Tuning a minibinder against a Telluria group DUF1311 protein

The target is a DUF1311 domain-containing protein from the Telluria group.

Target sequence: MMKKVFAALLLCASGSALAYSSCGWHSDLEGVPCLSQEYQRAQRELNDRYSSLTLRLDNRGREQLERSQQEWKKTRVERCTRREGNSIFVDLDCGISRTDTRTRFLKERLDECYRSGCINERLKERP

Starting binder: NLEEAFEELLKKYKITATINKNRQIDIEKIDDDDDDDDGELTEEQLELFGNEDVVEAIAKRNQ

Predicted complex (target, then binder):
């Protein structure tokens, strides 16, 4: 089972904040490690925005955000991976793009909290 | 080192991980004793591909 393989890995990567687009210059073998670094950056930024937003929300807002975040995570897997026979294909460009889009959404919601107050109804969207 | 540990896990669970011509990671099961195989990555597994040591090990195997 593939779950067991990943559970045994426990190393934190020492990722750097790298310039975007550099990954477009590399071959398939060199480009994918570059995309991995970008995906790590995107995930760190997402986690930071998510944490900042949860600190501003009341309990009901946090429950709403958690539900939409879990639904969004499932959608990211569905859209950025594809099963074909005995293979699963992972598209990191897709993962980066969707993660950055979600981070932008969360930042917009956080900005609303600072300016005029959080609007829990808008936390249920999944872009 | 993590690269060697990752390779040992691939052998233990009978999977390969390669990079295809479309810059995608191809995770393939080598063995047919997969009666308990769900066949789908979890969110946690997808996030793992942001670990550059894991992906670098895959890239080295494809050289």
């Amino acid at each position: 089972m593939m779950k067991k393989v990943f559970a045994a890995l426990l190393l934190c990567a020492s990722g750097s904040a790298l310039a975007y687009s550099s990954c477009g210059w590399h071959s398939d073998l060199e480009g994918v490690p570059c995309l991995s670094q970008e995906y790590q950056r995107a995930q760190r930024e997402l986690n930071d925005r998510y944490s900042s937003l949860t600190l501003r929300l009341d309990n009901r807002g946090r429950e709403q955000l958690e539900r939409s975040q879990q639904e969004w995570k499932k959608t990211r897997v569905e859209r950025c991976t594809r099963r074909e026979g005995n293979s699963i294909f992972v598209d990191l460009d897709c993962g980066i793009s969707r993660t950055d889009t979600r981070t932008r959404f969360l930042k917009e919601r956080l900005d609303e909290c600072y300016r005029s107050g959080c609007i829990n109804e808008r936390l249920k969207e999944r872009p | 080192n993590l690269e060697e540990a990752f390779e040992e896990l691939l052998k233990k669970y009978k999977i390969t991980a390669t990079i295809n011509k479309n810059r995608q990671i191809d995770i393939e099961k080598i063995d047919d004793d997969d009666d308990d195989d769900d066949g789908e990555l979890t969110e946690e597994q997808l996030e793992l591909f942001g670990n550059e040591d894991v992906v670098e090990a895959i890239a080295k195997r494809n050289q």

Every structure and binding verdict here comes from prediction, and none has been measured.

Round 1 tests I25F+D37N+E56A, which is predicted to hurt binding, so the starting binder remains the template, the best design so far. On the binder's second strand, F25 keeps its backbone hydrogen bond to target V90 and extends its packing from target V32 to V90 and L92. Loop position 37 makes no steady contact either way, and A56 gives up a faint touch on target P33. Packing also slips at binder I19, E28 and V55, but no single culprit stands out.

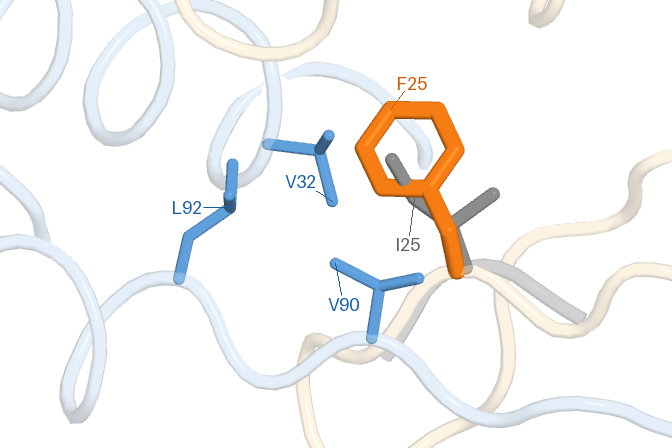
I25F beside target V32, V90 and L92, with the old side chain gray, the new one orange and target residues blue. Each close-up shows one of several predicted models, with close polar atoms joined by dashes; a bond that most other predictions lack is treated as absent in the text.

In round 2, the model rates K21Q+R23K a weaker binder than the template. Binder K21 only grazes target D28, but R23 forms a salt bridge with target D93 and a hydrogen bond to the target's C23 backbone. Lysine keeps the charge without arginine's reach or spread of donors, which may matter, though the variant's pose is too uncertain to tell.

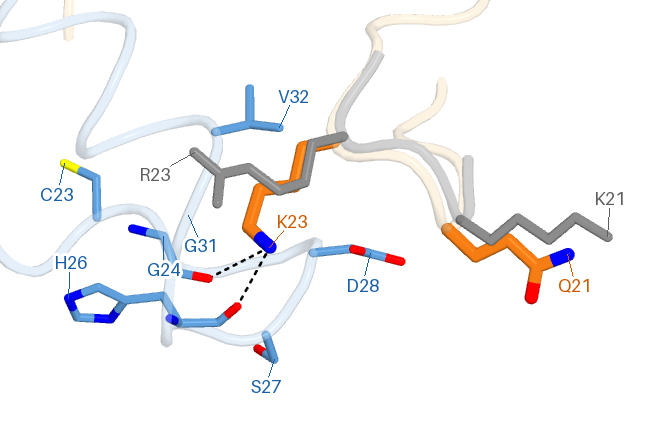
K21Q and R23K near target C23, D28 and V32.

Round 3's D26E+E52M is expected to preserve affinity, so the template stays. Binder E26 still packs on target F89 but drops the hydrogen bond to S87. In the binder's third helix, M52 trades a hydrogen bond with target Q37 for packing on S36 and Q40. The pose shifts, and gains and losses seem to cancel.

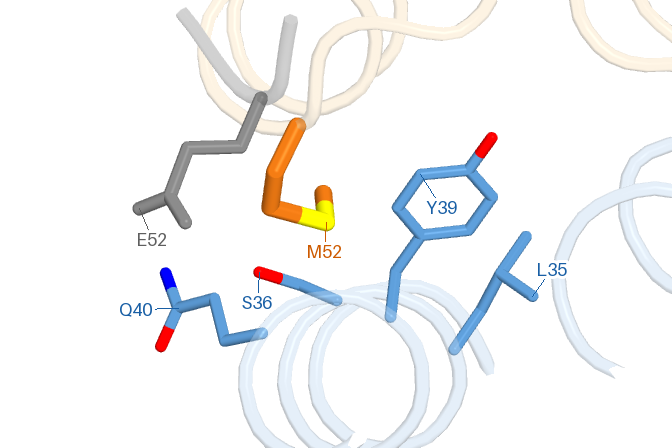
E52M with target S36, Y39 and Q40, the old binder laid onto the new pose.

Round 4 evaluates G50F+E52P, which greatly helps predicted binding and becomes the template. Glycine 50, in the binder's second helix, has no side chain and only skims the target. Phenylalanine packs among target Y39, R76, V77, C80 and V90, a largely nonpolar pocket that suits a ring. Binder P52 leaves target Q37 to lie against Y39, Q40 and Q43. As the pose shifts, binder R23 gains a salt bridge to target E38 and a backbone hydrogen bond to L92. Filling the pocket is an appealing explanation, but this round cannot separate the two mutations.

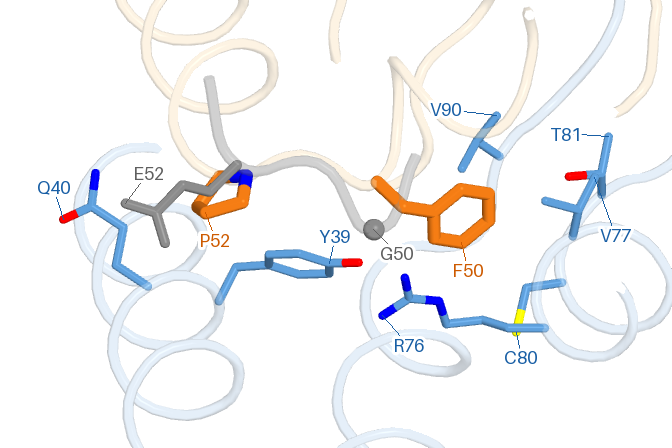
G50F and E52P with target Y39, Q40, R76, V77 and V90, the old binder laid onto the new pose.

By the model's reckoning, round 5's I19Y+I25H+N62V binds more weakly than the template. Binder Y19 spreads from target V32 onto V90 and L92, while H25 loses both its packing there and its backbone bond to V90. V62 is marginal. The pose moves, binder T16 pairs with target N86 and I88, and binder R23 lets go of target E38 and L92. Disrupted strand pairing is a plausible cause.

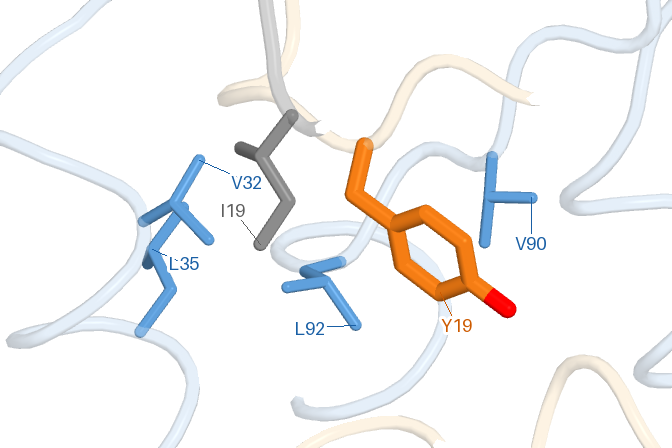
I19Y among target V32, L35, V90 and L92.

Round 6, L41A+F49L+N62Q, is predicted to reduce affinity. Binder A41 keeps the loop's backbone bond to target R83, L49 packs on target V90, and Q62 makes no steady contact. In a shifted pose, A41 and L49 both meet F6 near the target's N terminus, while binder I27 stops packing on target I88. The new contacts apparently do not pay for the rearrangement.

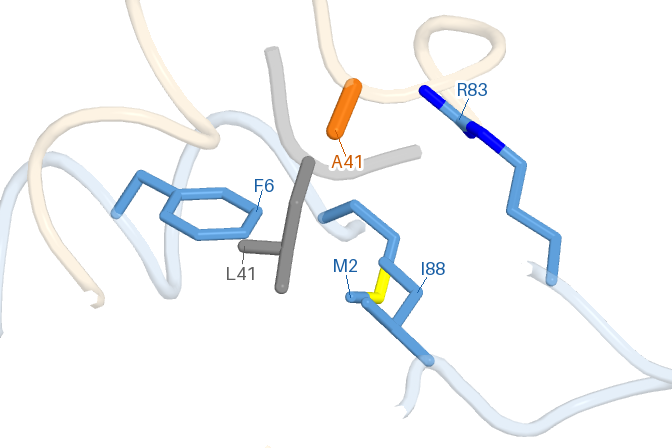
L41A with target M2, F6, R83 and I88, the old binder laid onto the new pose.

Round 7 checks D26V+V55I+N62Q, which helps binding in the prediction and is carried forward as the template. Binder V26 gives up a hydrogen bond to target S87 but still packs on F89, and valine suits both a strand and an aromatic neighbor. The larger I55 moves from target L92 to the helix face of L35, S36 and Y39. Q62 stays clear of the target, while binder E28 picks up the bond to S87. Better nonpolar packing at 26 or 55 could explain the gain.

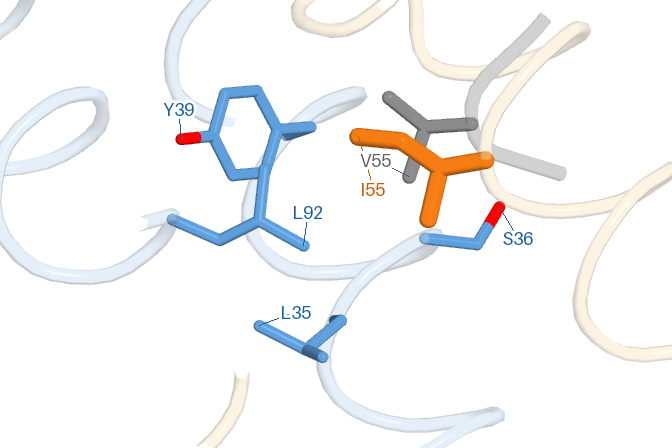
V55I among target L35, S36, Y39 and L92.

In round 8, I27V+E40Q+F50I comes out as a weaker predicted binder. Binder V27 keeps its backbone bond to target I88 but no longer packs on it, and neutral Q40 loses the loop's salt bridge to target R83. I50 stays in the pocket without reaching target C80 or G95. Each mutation removes something, so any could contribute.

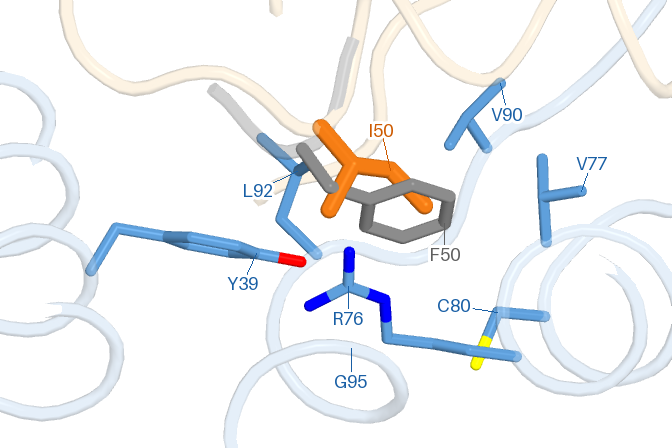
F50I with target Y39, R76, V77, C80, V90 and G95.

Round 9's E28L+K29T+F50W is predicted to cut affinity sharply. Binder L28 replaces a hydrogen bond to target S87 with packing, and T29 gains a backbone bond to target N86. W50 reaches target D91 and L92 but leaves V77, as does binder E43. The larger ring may fit awkwardly, though the contacts hardly explain so big a drop.

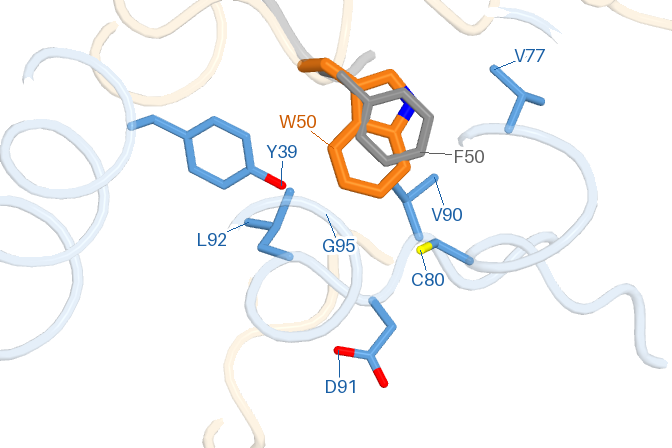
F50W with target Y39, V77, C80, D91 and L92.

Round 10 tests E47A+P52Y+A59V, which neither helps nor hurts predicted binding, leaving the template unchanged. Binder A47 loses most of its contact with target K73 and V77, and V59 only brushes target V32 and P33. Y52 packs on target Y39 and Q40 as proline does, without the backbone bond to S36. These positions look tolerant, and proline itself seems unnecessary.

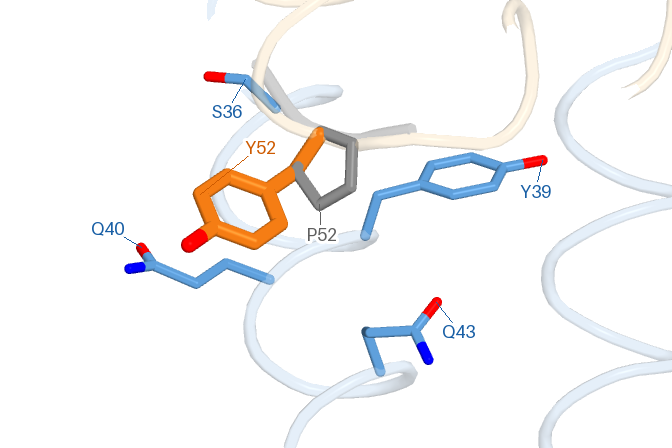
P52Y beside target S36, Y39, Q40 and Q43.

The model puts round 11's E43D+F50W+I55L below the template as a binder. Binder D43 escapes the like charge of target E78 and forms a salt bridge with R83, which ought to be favorable. But W50 again leaves target V77, L55 swaps target L35 for L92, and the pose shifts. Tryptophan is the common factor with round 9, strengthening the suspicion that it is too bulky.

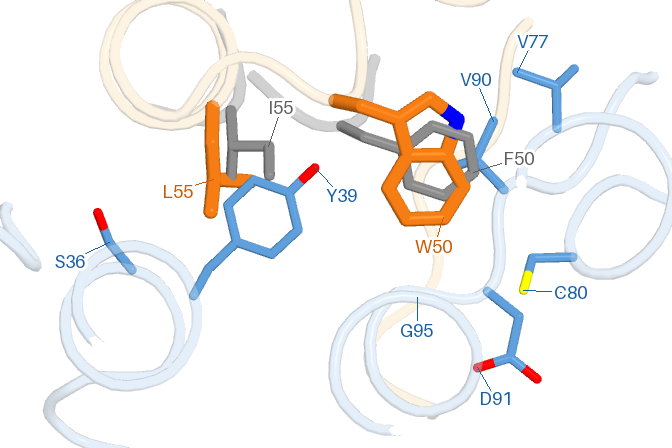
F50W and I55L with target S36, Y39, V77, C80 and V90.

Round 12's E28L+E40A+L46A is expected to lower affinity. Binder L28 again cannot hydrogen-bond to target S87, and A40 loses the salt bridge to target R83. A46 still touches target V77, but with less nonpolar surface to offer, and binder E43 loses its own contact with that valine.

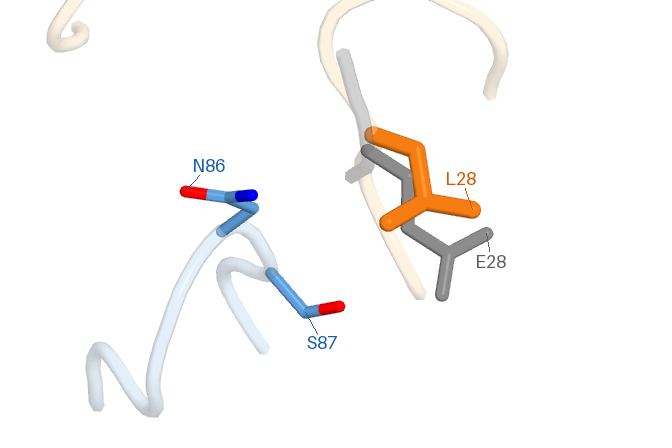
E28L beside target N86 and S87.

Round 13 evaluates E40A+L46E+F50G, which badly hurts predicted binding. The salt bridge to target R83 goes again, and binder E46 puts a charge against nonpolar target V77. G50 empties the pocket, barely reaching target Y39 and L92. The drop exceeds that of round 12, which also has E40A and a change at 46, suggesting that the missing ring matters.

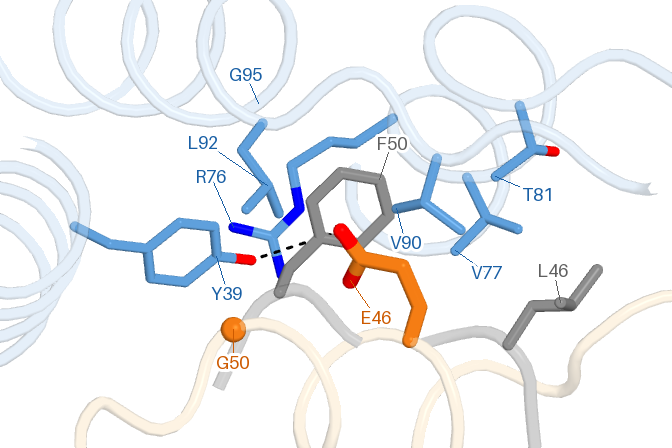
F50G and L46E with target Y39, R76, V77 and V90.

In round 14, N22K+L46A is a weaker binder by the model's estimate. Binder loop position 22 only grazes target D93 with either residue. A46 remains on target V77, but binder E43 comes away from it, just as in round 12. The repeat suggests that leucine's bulk helps seat this helix.

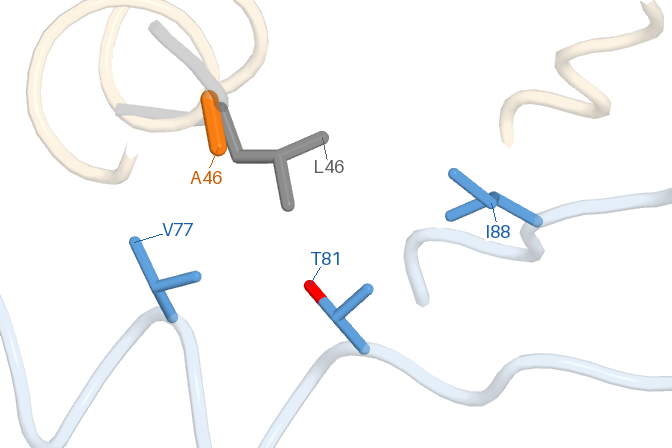
L46A near target V77, T81 and I88.

Round 15's E28V+E43Q+A59G is predicted to leave affinity about level and is not adopted. Binder V28 loses the hydrogen bond to target S87, and G59 loosens its contact with target V32. Q43 removes the like charge near target E78 and packs on K74 and V77. Either that relief offsets the losses or none of these contacts counts for much.

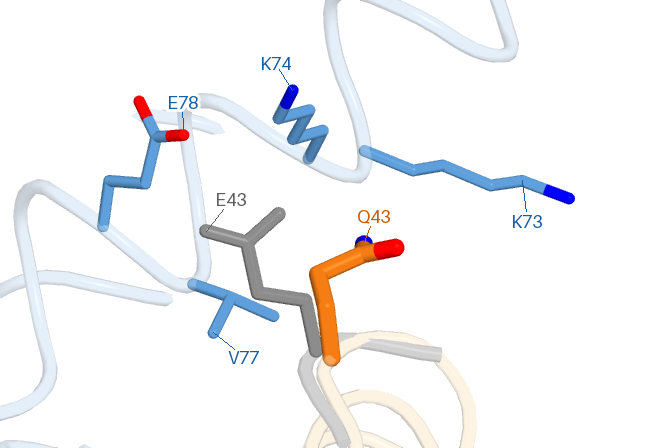
E43Q with target K73, K74, V77 and E78.

Round 16 checks I19D+E43Y+E56Q, which hurts binding in the model. Binder Y43 gains a hydrogen bond to target E78, and Q56 gains one to target Q40. However, D19, on the binder's first strand, loses isoleucine's packing on target V32 and L35, and binder R23 loses its salt bridge to target E38. A carboxylate suits that nonpolar patch poorly and is the likeliest cause.

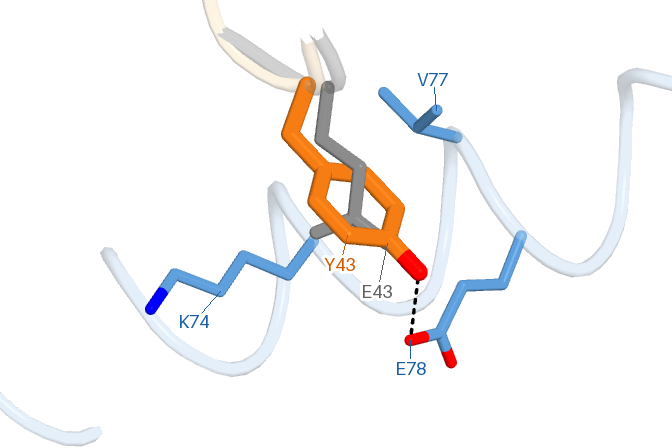
E43Y with target K74, V77 and E78.

The model judges round 17's E40G+E47P+F50R a much weaker binder. Binder G40 drops the salt bridge to target R83, while P47 loses target K73 and may strain its own helix. R50 retains only target Y39 from the pocket and brings a positive charge close to target R76, so repulsion probably compounds the lost packing.

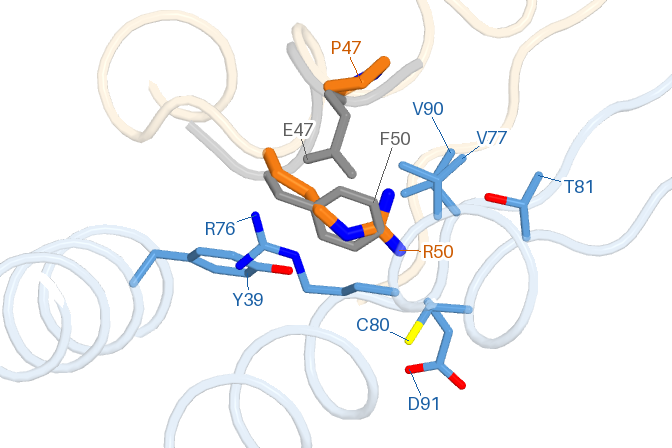
F50R and E47P with target Y39, R76, V77, C80 and V90.

Round 18's I25Y+F49L is expected to maintain affinity, so the template stands. Binder Y25 keeps the backbone bond to target V90 and the packing on V90 and L92, and L49 still rests on V90. A ring at 25 and leucine at 49 can therefore be accommodated, which argues against blaming size alone in rounds 1 and 6. Binder E40 also loses its salt bridge to target R83 without evident cost.

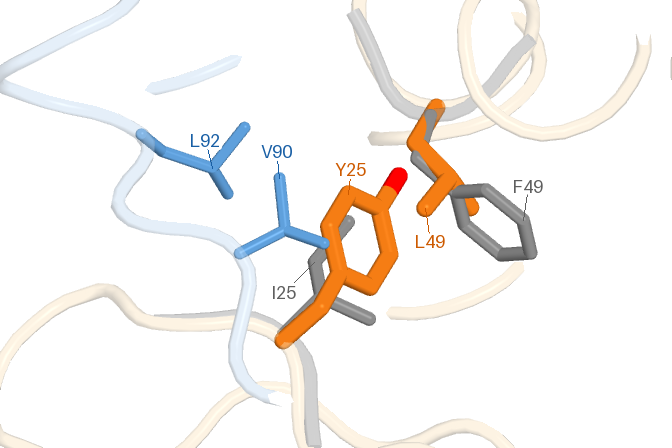
I25Y and F49L against target V90 and L92.

Round 19 tests F50Y+D53E, which makes no real difference to predicted binding and is not kept. Binder Y50 holds most of the pocket, giving up target Y39 while adding hydrogen bonds to target T81 and the C80 backbone. These may repay the cost of burying a hydroxyl. Position 53 makes no steady contact either way.

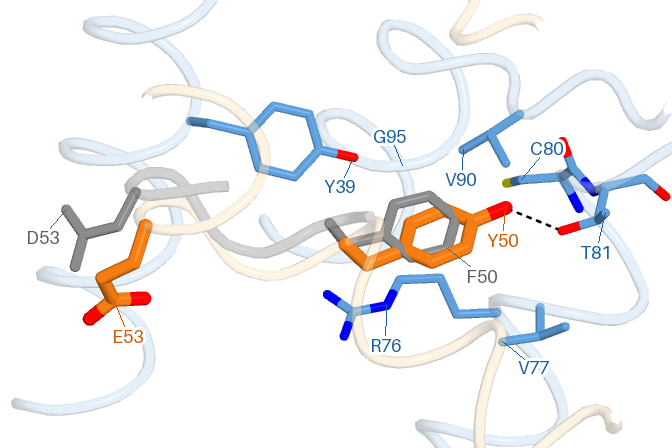
F50Y and D53E, with target Y39, R76, C80, T81 and V90.

The best design is the round 7 template, carrying D26V+G50F+E52P+V55I+N62Q. It has a confidently modelled interface and is predicted to bind far better than the start.

Final binder: NLEEAFEELLKKYKITATINKNRQIVIEKIDDDDDDDDGELTEEQLELFFNPDVIEAIAKRQQ

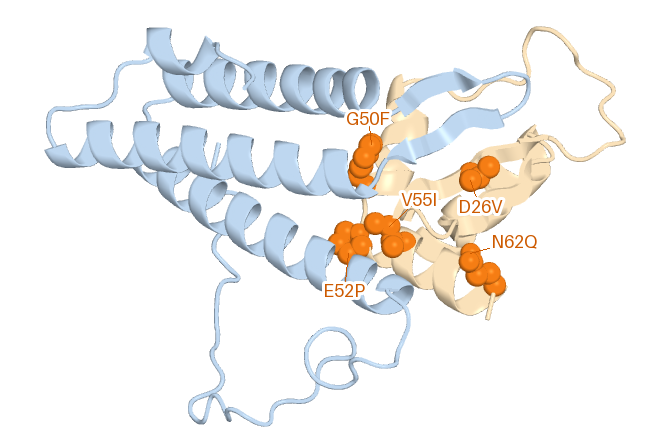
The final complex, with the target pale blue, the binder pale orange and side chains that differ from the start as orange spheres.

For this target, the predictions favor a single aromatic ring at binder position 50, phenylalanine or tyrosine, in the pocket around target Y39, R76, V77, C80 and V90. Variants with glycine, isoleucine, tryptophan or arginine there all fare worse, although each carries other mutations too. The predictions also favor a binder strand paired with target I88, V90 and L92, with arginine at 23 reaching target E38 and D93, and side chains at 25 to 27 that offer nonpolar packing.

Around that core, the favored binder residues are leucine at 46 against target V77, isoleucine at 19 against V32 and L35, and isoleucine at 55 against L35, S36 and Y39. Binder positions 28, 43, 47, 49, 52 and 59 allow some variation, and the salt bridge from 40 looks optional. Avoid charges at 19, 46 and 50, trimming the leucine at 46, and mutations that break the strand pairing, since added contacts elsewhere do not rescue predicted binding in those variants.